The target is 30S ribosomal protein S1 from Actinomycetes, an RNA-binding protein, and the sequence here may be only part of it. Its site is a stretch of strands, loops and short helices that mixes aromatic and charged side chains.

Target sequence: MVHGMGAATEDPELWAFLASRHRGEILSGTIAAIERFGVFVALDDSPDHPIFPGVGFISIPELSWRRFEAVSDVVQVGQRVSCVFLQFDTWNGEARLSLKATQSDPFQEFADTVGVGRRLQGQVTKLVPFGAFVQVAGGVEGLVPLQELTSTPVATPQEAVEVGDEVTVTVTDVDRERRRLLLSRRQA

Starting design, a 67-residue helical minibinder: MREPLYIFYKELRKSYNFGYYDEEITELAKEFIIYFLKRAGATDEEIIETLAEFIEVVKEVKKELKQ

The predicted pose of the binder on its target:
């Protein structure tokens, strides 16, 4: 006895509900709780979850194509939502959901018109040990690797830029499958 | 046969793109696992054991992604 939902497999109605869902199916419900790791959804017409405040779960990146500072900027407890069912997580008896999948993917739209060599204006949104993320369109961010931030070597991105800076960048790689956009500030 | 925790993490990770990096994803997943286990009544020892298993899951998934 036993990690995960193993001890809670006594809930056959929940398991039957979850096992009968199909990836891509639209499910509706009410936001039940907001946590740092994601959002729980009380799904319509579903059994209650014995552990979680809702059978549905939306991970942070599935809430929005756009960057947000707080989950409460995107959804509120008590809000009605319609989400795409992604999968049944048998470890914890949950419906994994996507709110953003009900909207078109802005990265694919961007990639239809922007290719390698294109010069863009962007804003620095996040610094990580290996570079800086830069938003170049609504819902589209690229990575400027550390070596591409400036012609002078830097040990950290904070030595070259800060969050909020407006920068000119050149597209160096576009990978539609991975939704990966690589940028250079040196080549801009 | 893959264990449910491995599938849970592997599928969760698919939602994360360039906006996140490995340490962030791992921390959020750990918070989720701890949240579940505490609400399910797990002891501290059970939580530690599950997190140790999770660390091995993370290593396995990273090998598969060749990061």
């Amino acid at each position: 006895m036993v990690h995960g939902m193993g001890a809670a497999t006594e809930d056959p109605e929940l398991w039957a509900f979850l096992a009968s869902r199909h990836r891509g199916e639209i499910l509706s419900g009410t936001i039940a709780a907001i946590e740092r790791f994601g959002v729980f959804v009380a799904l319509d017409d579903s059994p209650d979850h014995p552990i979680f405040p809702g059978v549905g779960f939306i991970s942070i990146p599935e809430l929005s194509w756009r960057r947000f500072e707080a989950v409460s900027d995107v959804v509120q407890v008590g809000q009605r939502v319609s989400c795409v069912f992604l999968q049944f997580d048998t470890w914890n008896g949950e419906a994994r959901l996507s709110l953003k999948a009900t909207q078109s993917d802005p990265f694919q739209e961007f990639a239809d018109t922007v290719g390698v060599g294109r010069r863009l204006q962007g804003q620095v949104t996040k610094l990580v040990p290996f570079g800086a993320f830069v938003q170049v369109a609504g819902g589209v961010e690229g990575l400027v690797p550390l070596q591409e931030l400036t012609s002078t070597p830097v040990a950290t991105p904070q030595e070259a830029v800060e969050v909020g800076d407006e920068v000119t960048v050149t597209v160096t790689d576009v990978d539609r499958e991975r939704r990966r956009l690589l940028l250079s500030r040196r080549q801009a | 046969m893959r264990e449910p925790l491995y599938i849970f993490y592997k599928e969760l990770r698919k939602s994360y793109n360039f906006g996140y990096y490995d340490e962030e994803i791992t921390e959020l997943a750990k918070e989720f696992i701890i949240y579940f286990l505490k609400r399910a009544g797990a002891t501290d020892e059970e939580i530690i054991e599950t997190l140790a298993e999770f660390i091995e899951v993370v290593k396995e998934v990273k090998k598969e992604l060749k990061q």

Every structure below is a computed model, and every binding outcome is a prediction from those models rather than a measurement. Edits always refer to the binder, and each mutant is compared with its parent, the best design so far.

## Mutant 1

The edits are F18→M/Y20→M/F32→Y. Loop residues F18 and Y20 rest on target F133, R179 and R180 and on target P61, respectively. F32, in helix 2, sits among target F37, F40, F52, F57 and E94. Introducing these edits sharply lowers predicted affinity. No reliable pose emerges, and the loss can't be assigned to one edit.

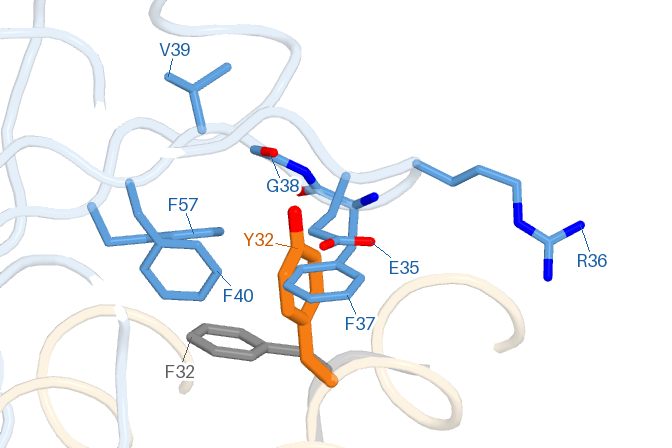
F32→Y laid onto the parent's pose near target F37, F40 and F57, with the old side chain gray, the new one orange and target residues blue. Each close-up shows one of several predicted models, with close polar atoms joined by dashes; some don't hold up in repeat predictions, and the text doesn't count them.

## Mutant 2

S15→A removes a helix 1 hydroxyl where the binder hydrogen-bonds to target E62. Swapping it in is expected to leave a weaker binder. A15 touches target P61 and its backbone bonds to target K100, but this apparently doesn't repay the lost E62 bond and the rearranged loop contacts nearby.

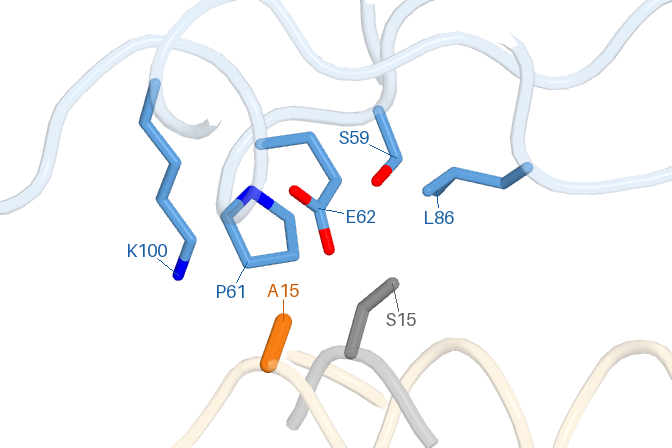
S15→A beside target P61, E62 and K100.

## Mutant 3

F18→M alone replaces the ring lying against target F133, R179 and R180. Should it be adopted, the target is predicted to be held far more weakly. The pose again becomes uncertain, so this edit could account for mutant 1. Flexible methionine probably can't replace a flat ring against aromatic and arginine side chains.

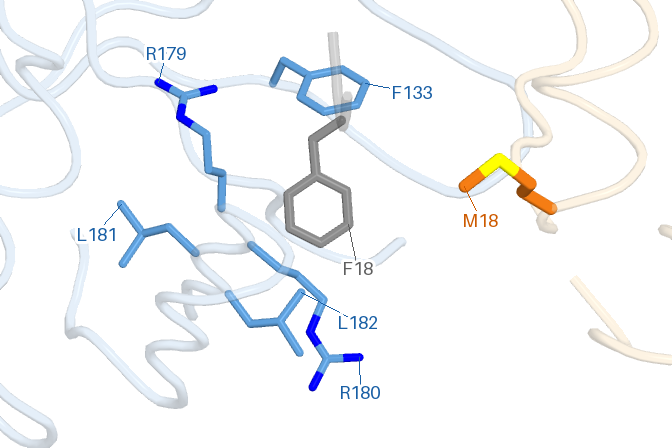
F18→M laid onto the parent's pose near target F133, R179 and R180.

## Mutant 4

Next is E11→L/I33→L/F36→M. E11 touches target Q87, I33 touches target W91, and F36 nestles among target G4, M5, I51, F52, W91 and N92. The predicted result is a major setback. Both leucines keep their partners, while M36 loses G4 and I51. Poorer filling of that pocket is plausible, though no edit is isolated.

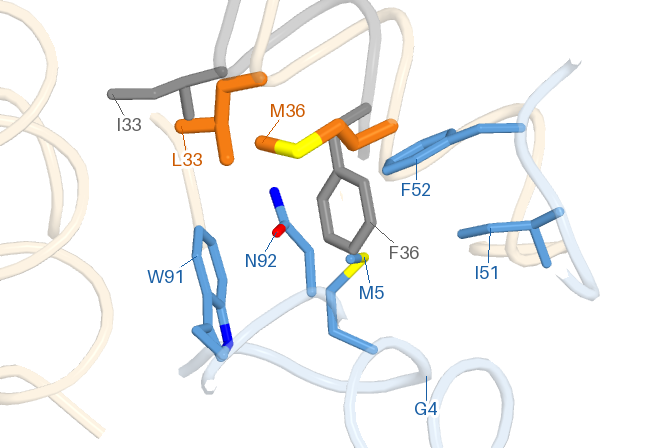
F36→M and I33→L near target I51, F52 and W91.

## Mutant 5

In L5→Y/Y20→F/E24→V, the old residues touch target W91, touch target P61 and form a salt bridge with target K126, respectively. This mutant's affinity is estimated to be far below the parent's. Y5 still meets W91, but F20 and V24 find no lasting partner, and helix 1 sheds several contacts. Any of these losses could contribute.

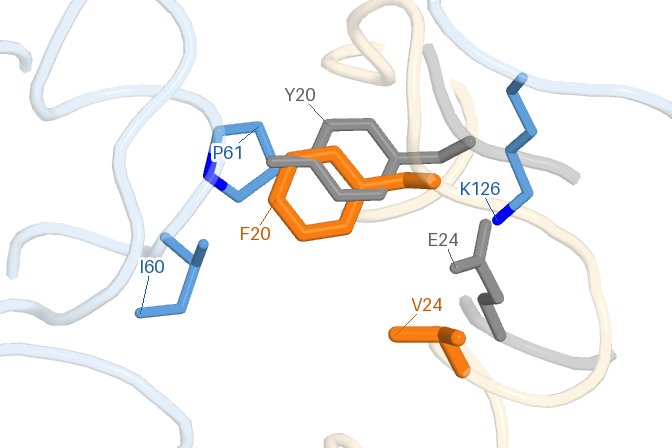
Y20→F and E24→V near target I60, P61 and K126.

## Mutant 6

E49→A changes a helix 3 residue with no lasting target contact. In the model, it leaves binding about as it is. A49 makes no contact either, which likely explains the tolerance. The starting design remains the parent.

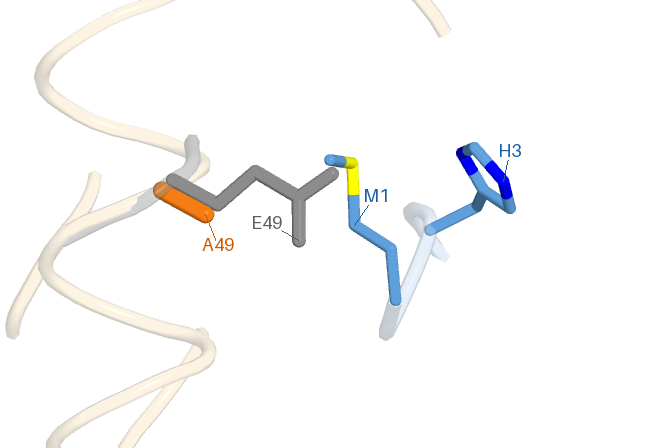
E49→A near target M1 and H3.

## Mutant 7

F18→P puts proline where the loop meets target F133, R179 and R180. Introducing it greatly lowers predicted affinity. The binder docks differently, with P18 against target I60 and F68. As with methionine, the missing aromatic ring is the likely problem, and proline may also distort the loop.

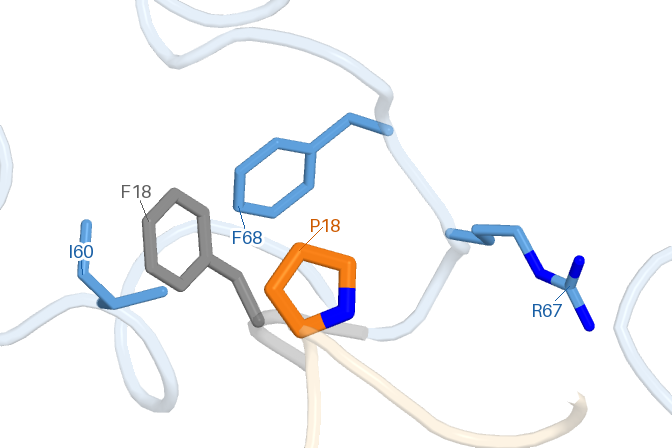
F18→P near target I60, R67 and F68, with the old binder laid onto the new pose.

## Mutant 8

P4→A alters the start of helix 1, where proline leans on target W91. The swap is expected to leave a much weaker binder. The pose shifts, A4 has no steady partner, and binder L5, E11 and L12 lose contacts. Proline's ring against the tryptophan may help seat the whole helix.

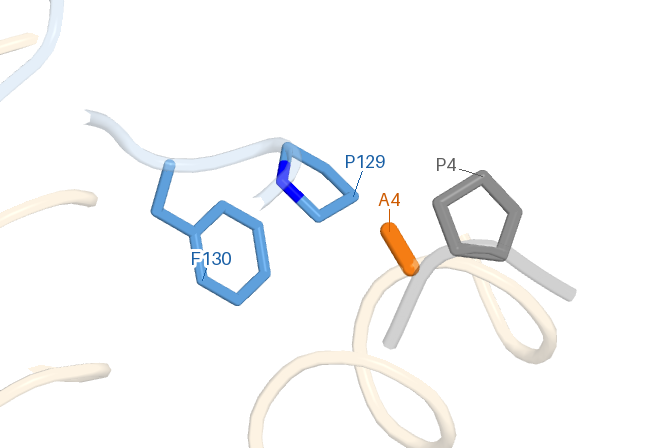
P4→A with target P129 and F130, the old binder laid onto the new pose.

## Mutant 9

L37→Y enlarges a helix 2 residue that has no steady target contact. With it, the target is predicted to be held much more weakly. Y37 gains no partner, the pose shifts, and binder L5 and F8 leave target W91. The effect seems indirect, perhaps through altered packing between the binder's helices.

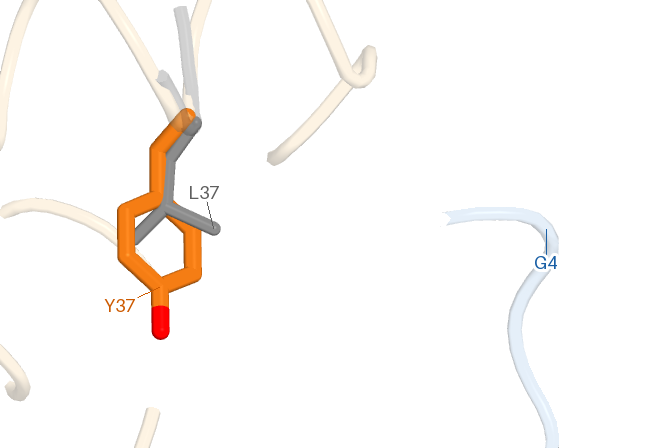
L37→Y near target G4.

## Mutant 10

The edits are I7→N/Y20→Q/F32→Y. I7 only grazes target Q87, Y20 rests on target P61, and F32 occupies the target's phenylalanine cluster. Together they give a predicted improvement, and this mutant becomes the parent.

N7 makes a backbone hydrogen bond with Q87, while Q20 touches target F133 and bonds to target E141. Y32 keeps the phenylalanine contacts, reaches target W91 and bonds to target N92. Adding polar bonds while retaining aromatic packing probably helps, but the credit can't be divided.

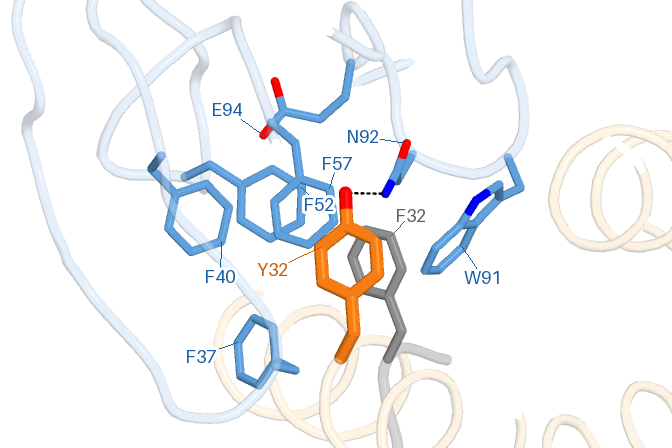
F32→Y among target F37, F40, F52, F57, W91 and N92.

## Mutant 11

Now comes F8→R/E24→Q/L37→F. In this parent, F8 lies against target W91 and R96, E24 pairs with target K126, and L37 touches target V2. Affinity is estimated to be close to the parent's, so nothing is carried forward.

R8 forms salt bridges with target D89 and E94 but sits near the like-charged R96. Q24 scarcely reaches K126, and F37 on the binder adds contact with W91. Gains and losses may cancel.

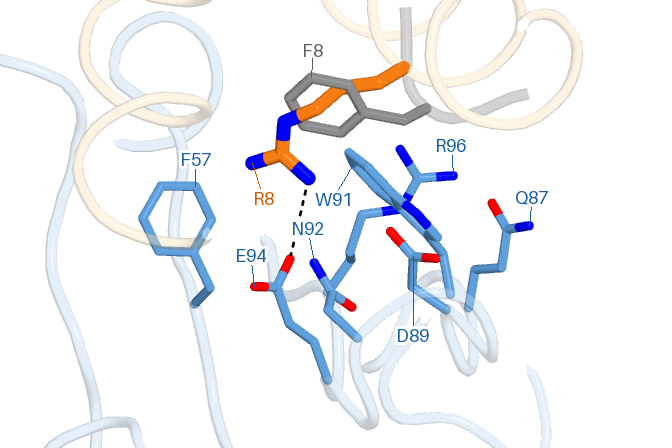
F8→R near target D89, W91, E94 and R96.

## Mutant 12

F8→L/S15→A/Q20→M changes the residues contacting target W91 and R96, P61 and E62, and F133 and E141, respectively. The combination is predicted to leave binding roughly unchanged, and the parent stays. All three new side chains only brush the target, while a shifted pose brings binder E11 to target S59. The contacts don't readily explain why S15→A is tolerated here.

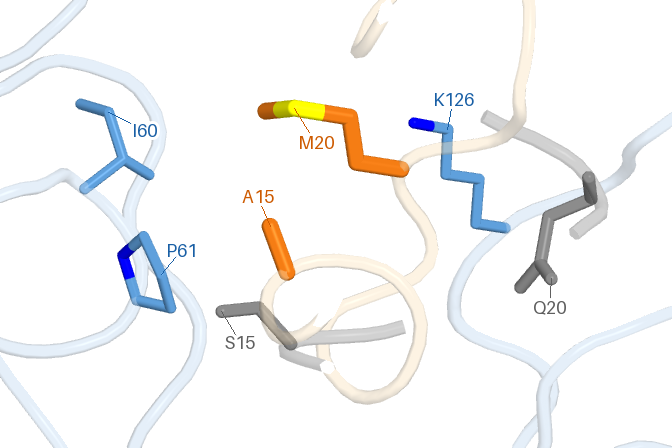
Q20→M and S15→A near target I60, P61 and K126, with the old binder laid onto the new pose.

## Mutant 13

E11→D shortens a helix 1 side chain that forms a salt bridge with target R23 and touches target L86 and Q87. Introducing it lowers predicted affinity. D11 loses the bridge and just skims target Q87 and R96. The charge is unchanged, so reach is probably what matters.

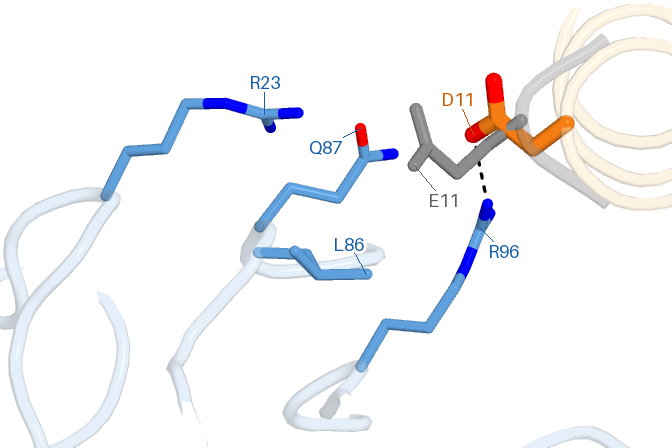
E11→D near target R23, L86, Q87 and R96.

## Mutant 14

Y32→L replaces the tyrosine that sits in the phenylalanine cluster, touches target W91 and bonds to target N92. Swapping it in is expected to leave a far weaker binder. L32 still touches the phenylalanines but loses W91 and N92, and binder F8 also leaves W91. A smaller hydrophobic side chain apparently isn't enough here.

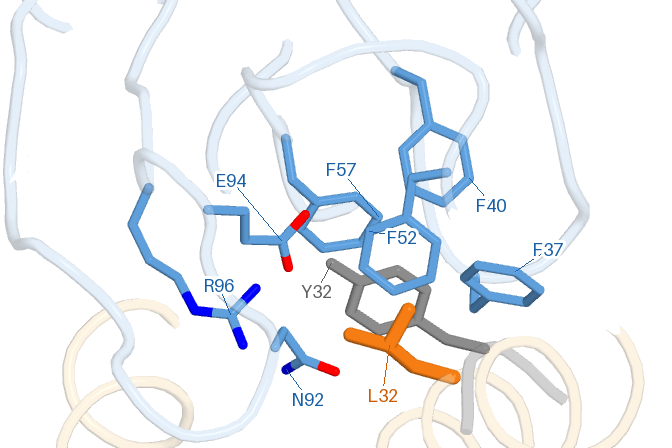
Y32→L among target F37, F40, F52, F57 and N92.

## Mutant 15

Y21→L removes a loop tyrosine that hydrogen-bonds to target R67 and E141 and lies against target K126. With this edit, the target is predicted to be held more tightly, and it is kept.

L21 only grazes target K126 and V128, so its own contacts don't explain the gain. The loop may settle better: binder N17 trades target R179 for a bond to the backbone of target S64, and binder S15 gains a backbone bond to target K100.

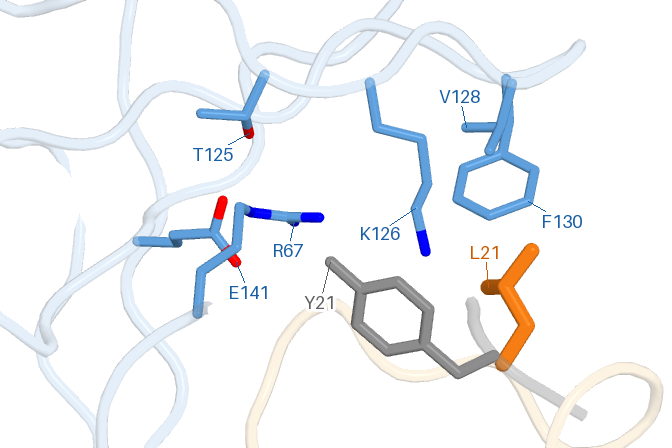
Y21→L near target R67, K126, V128 and E141.

## What the predictions favor

The best design is mutant 15, carrying I7→N/Y20→Q/Y21→L/F32→Y. It has a confidently modelled interface and is predicted to bind far better than the start.

Final sequence: MREPLYNFYKELRKSYNFGQLDEEITELAKEYIIYFLKRAGATDEEIIETLAEFIEVVKEVKKELKQ

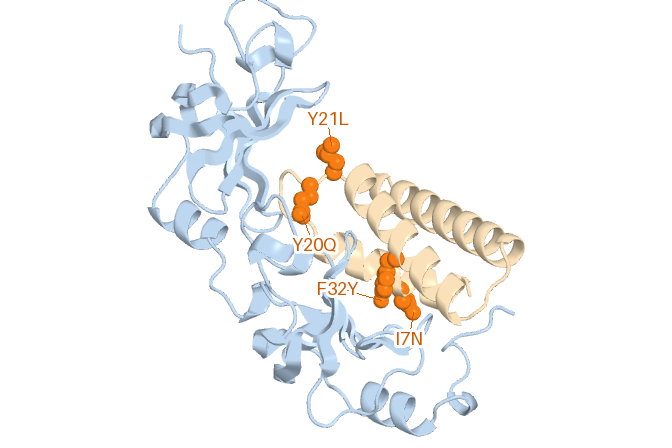
The final complex, with the target pale blue, the binder pale orange and the changed side chains as orange spheres.

The predictions favor aromatic anchors on the binder: phenylalanine at 18 against target F133 and R180, and tyrosine at 32 in the target's phenylalanine cluster, within reach of N92. Binder F36 probably belongs with them, although it is never edited alone.

Around these anchors, the models prefer proline at binder position 4 against target W91, a full-length glutamate at 11 for target R23 and, less consistently, serine at 15 for target E62. Leucine does better than tyrosine at 21, even with fewer contacts.

Avoid methionine or proline at 18, leucine at 32, shorter side chains at 4 and 11, and tyrosine at 37, which appears to disturb the pose without steadily touching the target.